The target is a bacterial plasmid maintenance system killer protein.

Target sequence: MIVSFNGKIVKDIWETNSSKSLPKELWIRSKALLTIMHSTSELNDLKIKGESPNIRLHKLKGDRKKYWSVTIKLPWAITFQFRNGEFSQVKIENYHRG

Starting nanobody, numbered sequentially: EVQLLESGGGEVQPGGSLRLSCAASGFTFSDYSMSWYRQAPGKQREWVSTILPRGVTIYAESVKGRFTISRDNAKNTLYLQMSSLRAEDTAVYYCAKDKEFGFFSFDEENFYWGQGTLVTVKP

Predicted structure:
């Protein structure tokens, strides 16, 4: 279950299925990911089978080590905290890779 | 070889119901997300519903509350129960298996597709 959002992009997708800042091709996919997060208490439901580990669920490092990330499509991701079956501080952001 | 075979389509009156089936083979069915898509004449193929391996379900807004996706892992079969059917639900319905990203890819290149089954809701 999602208990809180962070930022305008994710709120616009959640509330209106659209965003001025997110490419239009990613709107449906982003809403689908958010809907899964709201409908589950299990992180493993966000596990995406594929060839590249960089586009799957992973924990962030450093000062964001309380956060997880799931890739929508590079460079875009959903970041969040997860505790007691709840998703919090859910944010859609541009995720630059090094 | 991945094979997907849809069935259960037909003609129905507005407000009616149909149940679609998709027999799957050539992969470990229980490990994968499965989806329904549809294509109306002259329109692009659109996503209808997805079910995750652990049973979480998601729906397009246009069908939410009227359609129910389900799976039977023992029979390797995906289902779509359609109710309160409307003329705008007329389409060829496709079963789909995602190649790489589970249910999150909407590009046709990322799916294995069935042949489709036609649903016609009479005017």
């Amino acid at each position: 279950m999602i208990v809180s959002f962070n930022g305008k992009i994710v709120k616009d997708i959640w509330e209106t299925n659209s965003s001025k800042s997110l490419p239009k091709e990613l709107w449906i996919r982003s809403k689908a990911l958010l809907t899964i997060m709201h409908s589950t208490s299990e992180l493993n439901d966000l596990k995406i089978k594929g060839e590249s580990p960089n586009i799957r669920l992973h924990k962030l490092k450093g000062d964001r080590k309380k956060y997880w990330s799931v890739t929508i499509k590079l460079p875009w991701a959903i970041t969040f905290q997860f505790r007691n079956g709840e998703f919090s501080q859910v944010k859609i952001e541009n995720y630059h890779r090094g | 070889e991945v094979q997907l075979l849809e069935s259960g389509g037909g003609e129905v009156q507005p407000g009616g119901s149909l149940r679609l089936s998709c027999a799957a083979s050539g992969f470990t069915f229980s490990d994968y997300s499965m989806s329904w898509y549809r294509q109306a004449p002259g329109k692009q193929r659109e996503w209808v519903s997805t079910i995750l391996p652990r049973g979480v379900t998601i729906y397009a807004e246009s069908v939410k509350g009227r359609f129910t996706i389900s799976r039977d892992n023992a029979k390797n079969t995906l289902y779509l129960q359609m109710s309160s059917l409307r003329a705008e639900d007329t389409a060829v319905y496709y079963c789909a298996k995602d190649k790489e990203f589970g249910f999150f890819s909407f590009d046709e290149e990322n799916f294995y597709w069935g042949q489709g089954t036609l649903v016609t809701v009479k005017p």

All structures and binding effects here were computed, and none has been checked by experiment.

## Design 1: F103A

In the starting nanobody's CDR3, F103 rested against target I36. Trimming it to alanine was predicted to be neutral, so the start remained the current lead. A103 lay against target L46 and K47 and made a backbone hydrogen bond with K47, while binder F106 gained target A32. These contacts may have offset the lost ring.

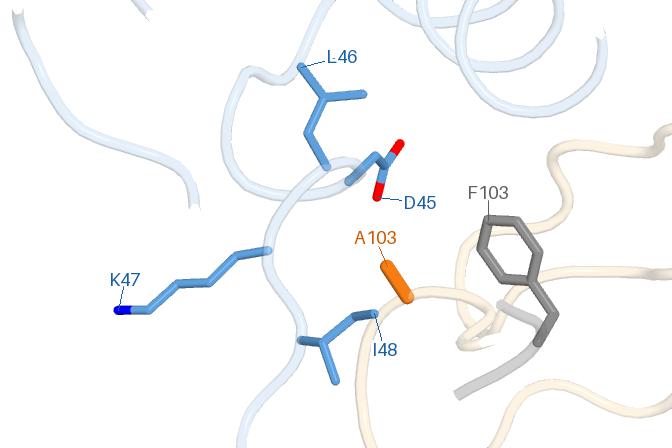
F103A near target D45 to I48, with the old binder overlaid on the new pose, the old side chain gray, the new one orange and target residues blue. Each close-up shows one of several predicted models, with close polar atoms joined by dashes; some don't hold up in repeat predictions, and the text doesn't count them.

## Design 2: V56I/F103M

Both V56, in CDR2, and F103 touched target I36. Predicted affinity was essentially unchanged, and the pair was dropped. I56 also reached target T40 and D45, but M103 only grazed target R29, so a gain and a loss may have cancelled.

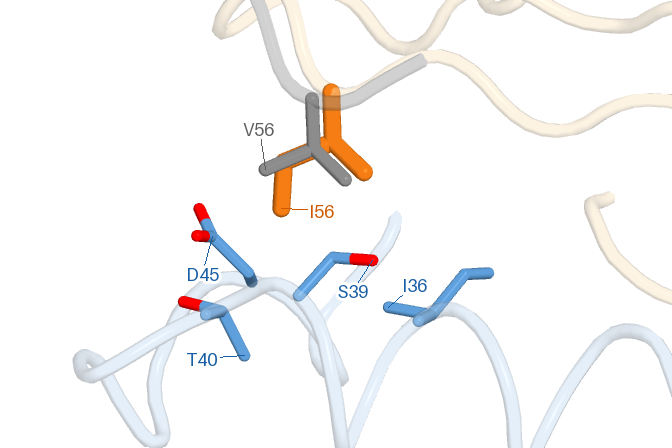
V56I with target I36, S39, T40 and D45.

## Design 3: F104R/F106D

In CDR3, F104 had no consistent partner, while F106 leaned on target R29. The modelled interaction got much weaker. Neither new residue could be placed reliably, though two charges may have been a poor match for the nearby hydrophobic surface.

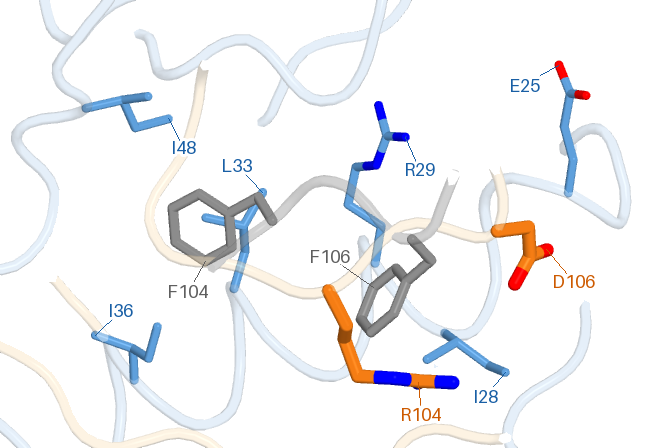
F104R/F106D overlaid on the lead's pose, near target I28, R29, L33 and I36.

## Design 4: F103L/F106L

Leucines replaced the rings touching target I36 and R29, respectively. This design was predicted to bind more weakly. Its pose was uncertain, but hydrophobicity alone was apparently insufficient at one or both positions.

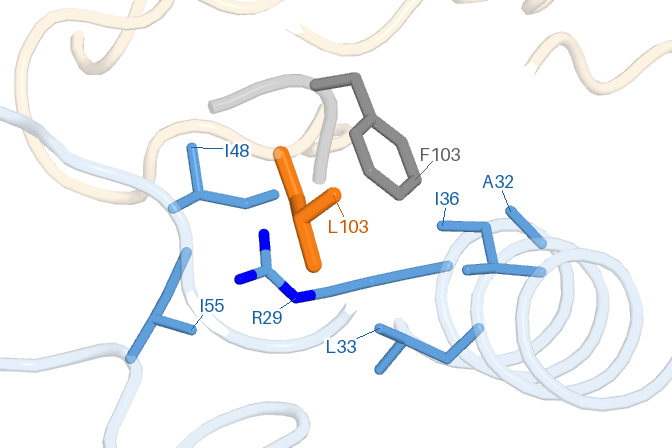
F103L with target R29, A32, L33 and I36.

## Design 5: F101K/D107N

In CDR3, F101 sat against target I48 and I55, and D107 brushed target R29. The pair was predicted to be strongly deleterious. No dependable pose emerged, so a charge beside the isoleucines and the loss of an acid near the arginine were only possible causes.

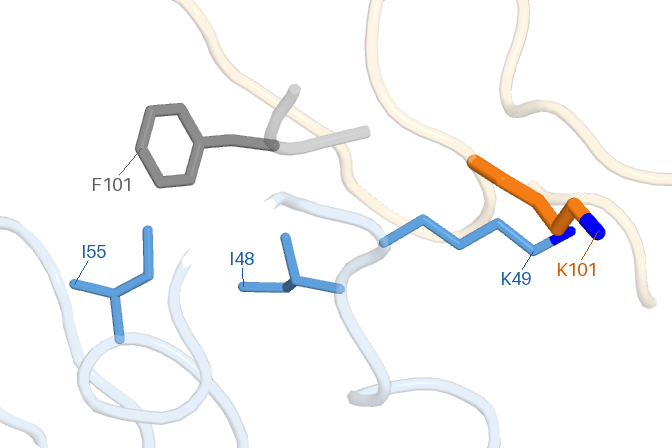
F101K overlaid on the lead's pose, beside target I48, K49 and I55.

## Design 6: F104M

F104, which lacked a steady target contact, was changed alone. Predicted affinity was lower. The methionine's position was unresolved, and the contacts did not explain the loss.

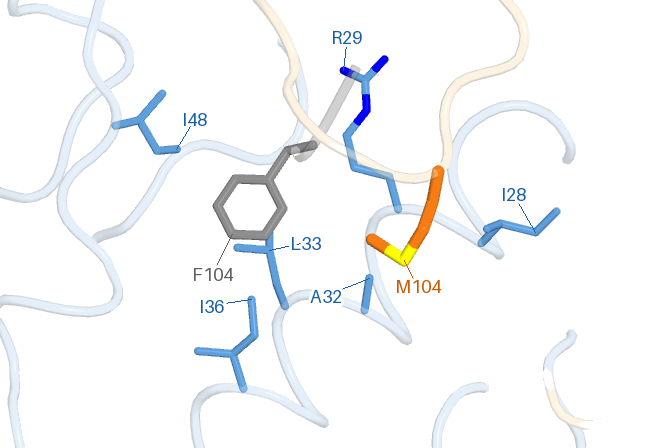
F104M overlaid on the lead's pose, near target L33, I36 and I48.

## Design 7: F101A/F103M

These changes removed the ring on target I48 and I55 and the ring on target I36. The design was predicted to bind more tightly and became the current lead.

The pose shifted, with A101 and M103 forming backbone-to-backbone hydrogen bonds to target K49 and K47, respectively. M103 also nestled among target L33, D45 and L46, and binder F106 gained target A32. Methionine had found no such seat in design 2, so the smaller residue at 101 plausibly let CDR3 settle along the target loop, although F101A was never tested alone.

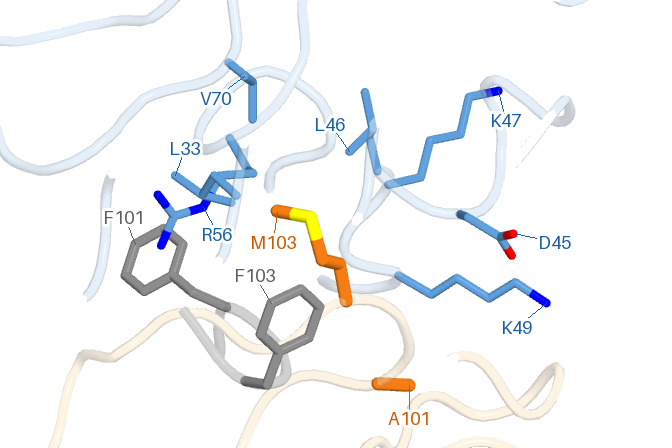
F101A/F103M near target L33, D45, L46, K47 and K49, with the old binder overlaid on the new pose.

## Design 8: A101Y/F104W

A101 held the backbone of target K49, while F104 still had no regular partner. Predicted affinity was far lower with the larger aromatics. Y101 touched target I48, K49 and G50 but lacked the hydrogen bond, W104 reached target L33, I36, L46 and I48, and binder E61 lost target N17. The added bulk may have disrupted the close backbone fit despite the new packing.

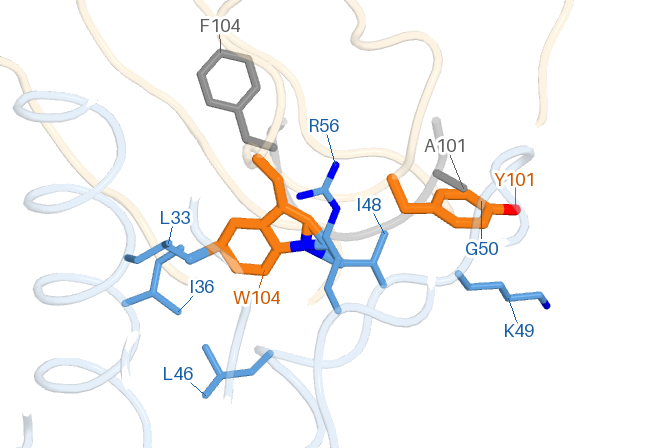
A101Y/F104W near target L33, I36, I48 and K49, with the old binder overlaid on the new pose.

## Design 9: G102D

G102, between the two backbone-bonded CDR3 residues, only skimmed target K47. Aspartate was predicted to be highly deleterious. It could not be positioned with confidence, but the loop may need glycine's small size or unusual backbone angles.

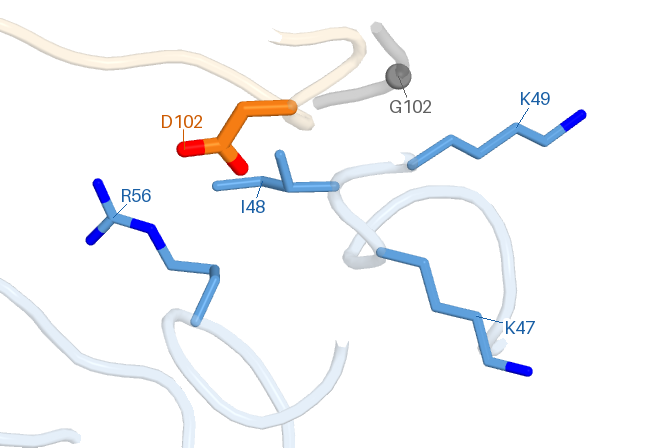
G102D overlaid on the lead's pose, near target K47, I48, K49 and R56.

## Design 10: I58V

I58 in CDR2 lay on the target helix at A32, T35 and I36. With valine the modelled interaction got stronger, and the change joined F101A/F103M in the current lead. V58 kept the same partners, and binder framework residue W47 gained target A32. Removing a methyl group may have let the helix sit closer.

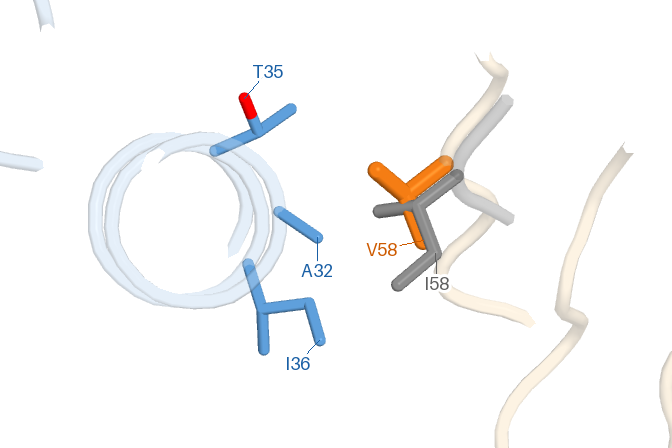
I58V against target A32, T35 and I36.

## Design 11: F106I

F106 now contacted target R29 and A32 and made a backbone hydrogen bond to R29. The isoleucine design was predicted to bind much more weakly. Its placement was unreliable, but a β-branched side chain may be a poor substitute for a flat ring here.

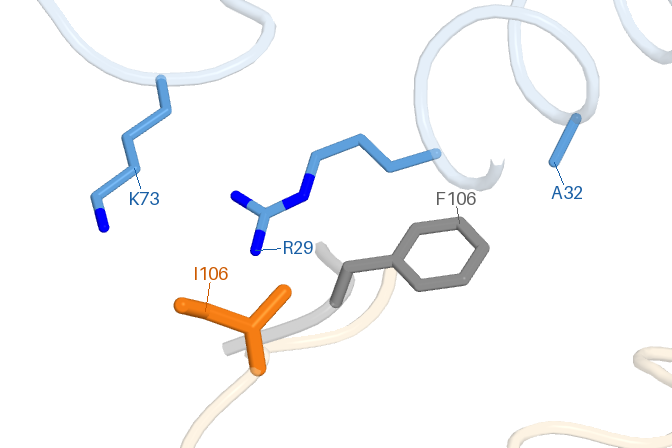
F106I overlaid on the lead's pose, near target R29, A32 and K73.

## Design 12: G102E

The glycine grazing target K47 became glutamate. Predicted affinity fell sharply. E102 found no stable partner, binder M103 and F106 lost their hydrogen bonds to target K47 and R29, and binder E100 left target I48. Although F104 gained target L33, both acidic replacements suggested that the loop's fit depended on glycine.

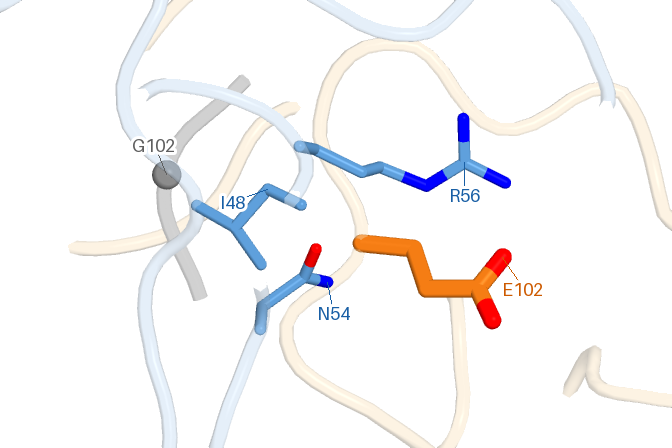
G102E near target I48, N54 and R56, with the old binder overlaid on the new pose.

## Design 13: S105G

S105 in CDR3 made only glancing contact with target R29, I48 and R56. The change was predicted to be strongly deleterious. G105 had no lasting contact, but so small a loss hardly explained the result. Extra loop flexibility was one possibility.

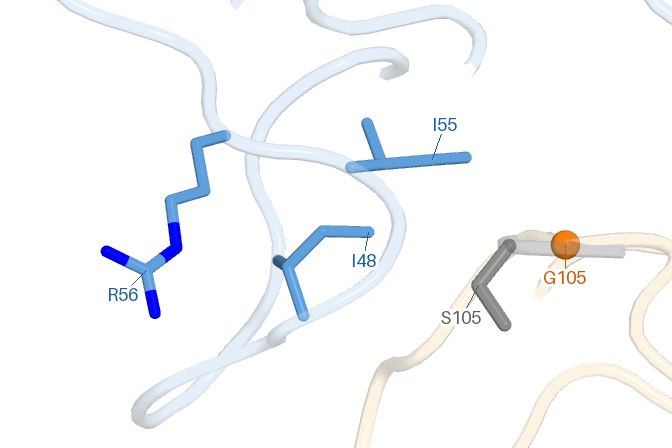
S105G with target I48, I55 and R56.

## Design 14: V56H

Binder V56 rested on target I36. Histidine made the modelled interaction far weaker. H56 hydrogen-bonded to target S39 and D45 and touched T40, but left I36, which isoleucine had retained in design 2. The polar bonds probably did not repay the lost packing and the cost of shedding water.

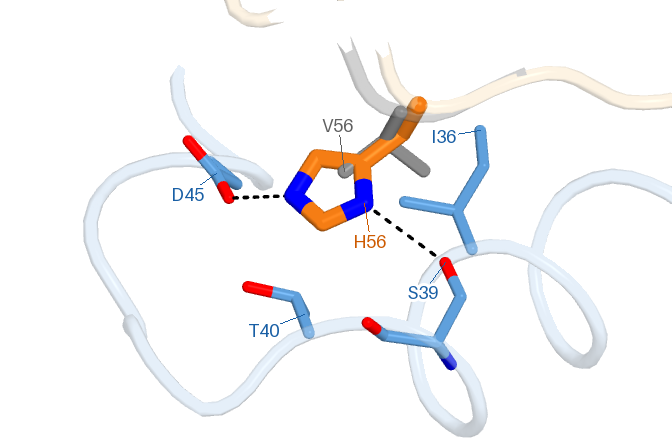
V56H with target I36, S39, T40 and D45.

## Design 15: F106L

The ring on target R29 and A32 became leucine, this time as the only change. Much weaker binding was predicted. L106 touched target I28 and R29 but lost A32 and the hydrogen bond. Binder D107 gained a salt bridge to target R29, yet binder V58, E61 and E100 lost target A32, N17 and I48, respectively. Phenylalanine seemed to help position the wider interface.

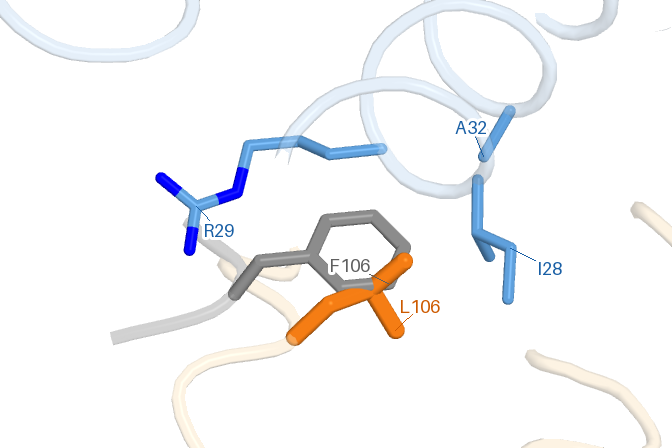
F106L with target I28, R29 and A32.

## Design 16: E100Y

E100 in CDR3 lay against target I48. Tyrosine was predicted to be beneficial and was carried into the current lead. Y100 kept that contact and extended to target E51 and S52. The ring likely covered more of the loop while removing a negative charge near E51.

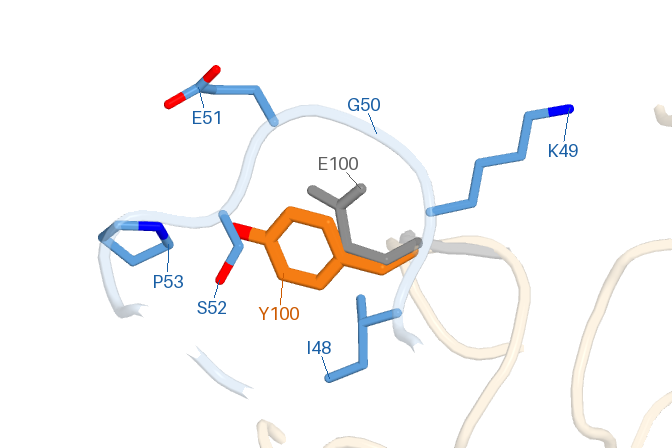
E100Y along target residues I48 to P53.

## Design 17: L52N

L52 in CDR2 sat against target I36. Predicted affinity was much lower with asparagine. N52 instead hydrogen-bonded to target D45, while binder V58 and E61 lost target A32 and N17. As with V56H, trading nonpolar contact for a polar bond appeared costly.

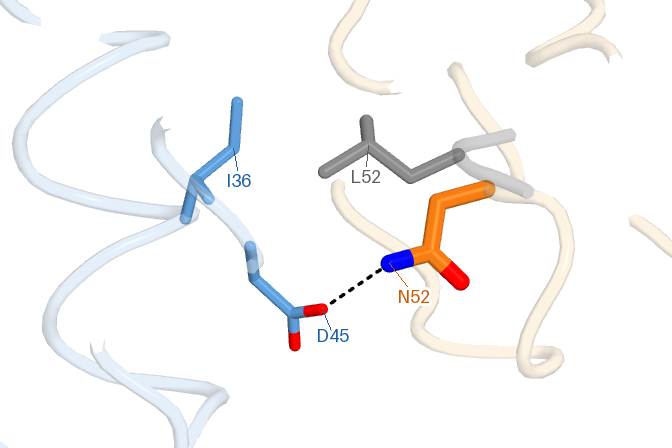
L52N with target I36 and D45.

## What the predictions favor

The best was design 16, carrying I58V/E100Y/F101A/F103M. It had a confidently modelled interface and was predicted to bind far more tightly than the start.

Final sequence: EVQLLESGGGEVQPGGSLRLSCAASGFTFSDYSMSWYRQAPGKQREWVSTILPRGVTVYAESVKGRFTISRDNAKNTLYLQMSSLRAEDTAVYYCAKDKYAGMFSFDEENFYWGQGTLVTVKP

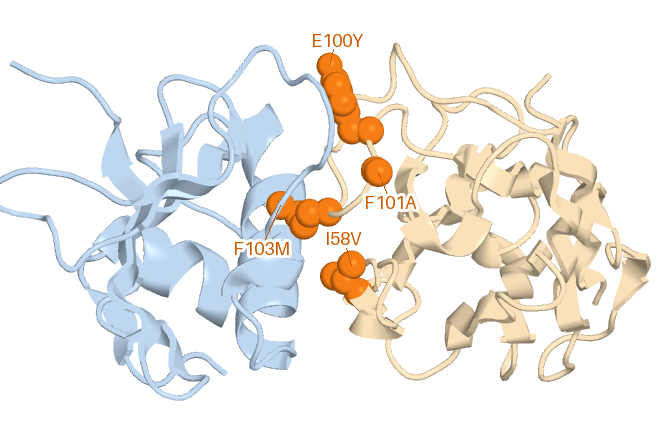
The final complex, with the target pale blue, the binder pale orange and the changed side chains as orange spheres.

On the target helix around A32 and I36, the predictions favor nonpolar binder residues: L52, V56 and a compact V58, supported by W47. They also favor phenylalanine at binder position 106, against target R29 and A32. Binder R54 adds a salt bridge to target D45, although it was never varied.

Along the target's L46 to S52 stretch, the models prefer an aromatic at binder position 100 and a small A101 paired with a flexible, hydrophobic M103, a combination that allows backbone hydrogen bonds. They favor keeping binder G102, F104 and S105 despite their sparse contacts. They argue against polar replacements facing target I36, acids at binder 102, losing the ring at 106, and added bulk at 101 and 104 together.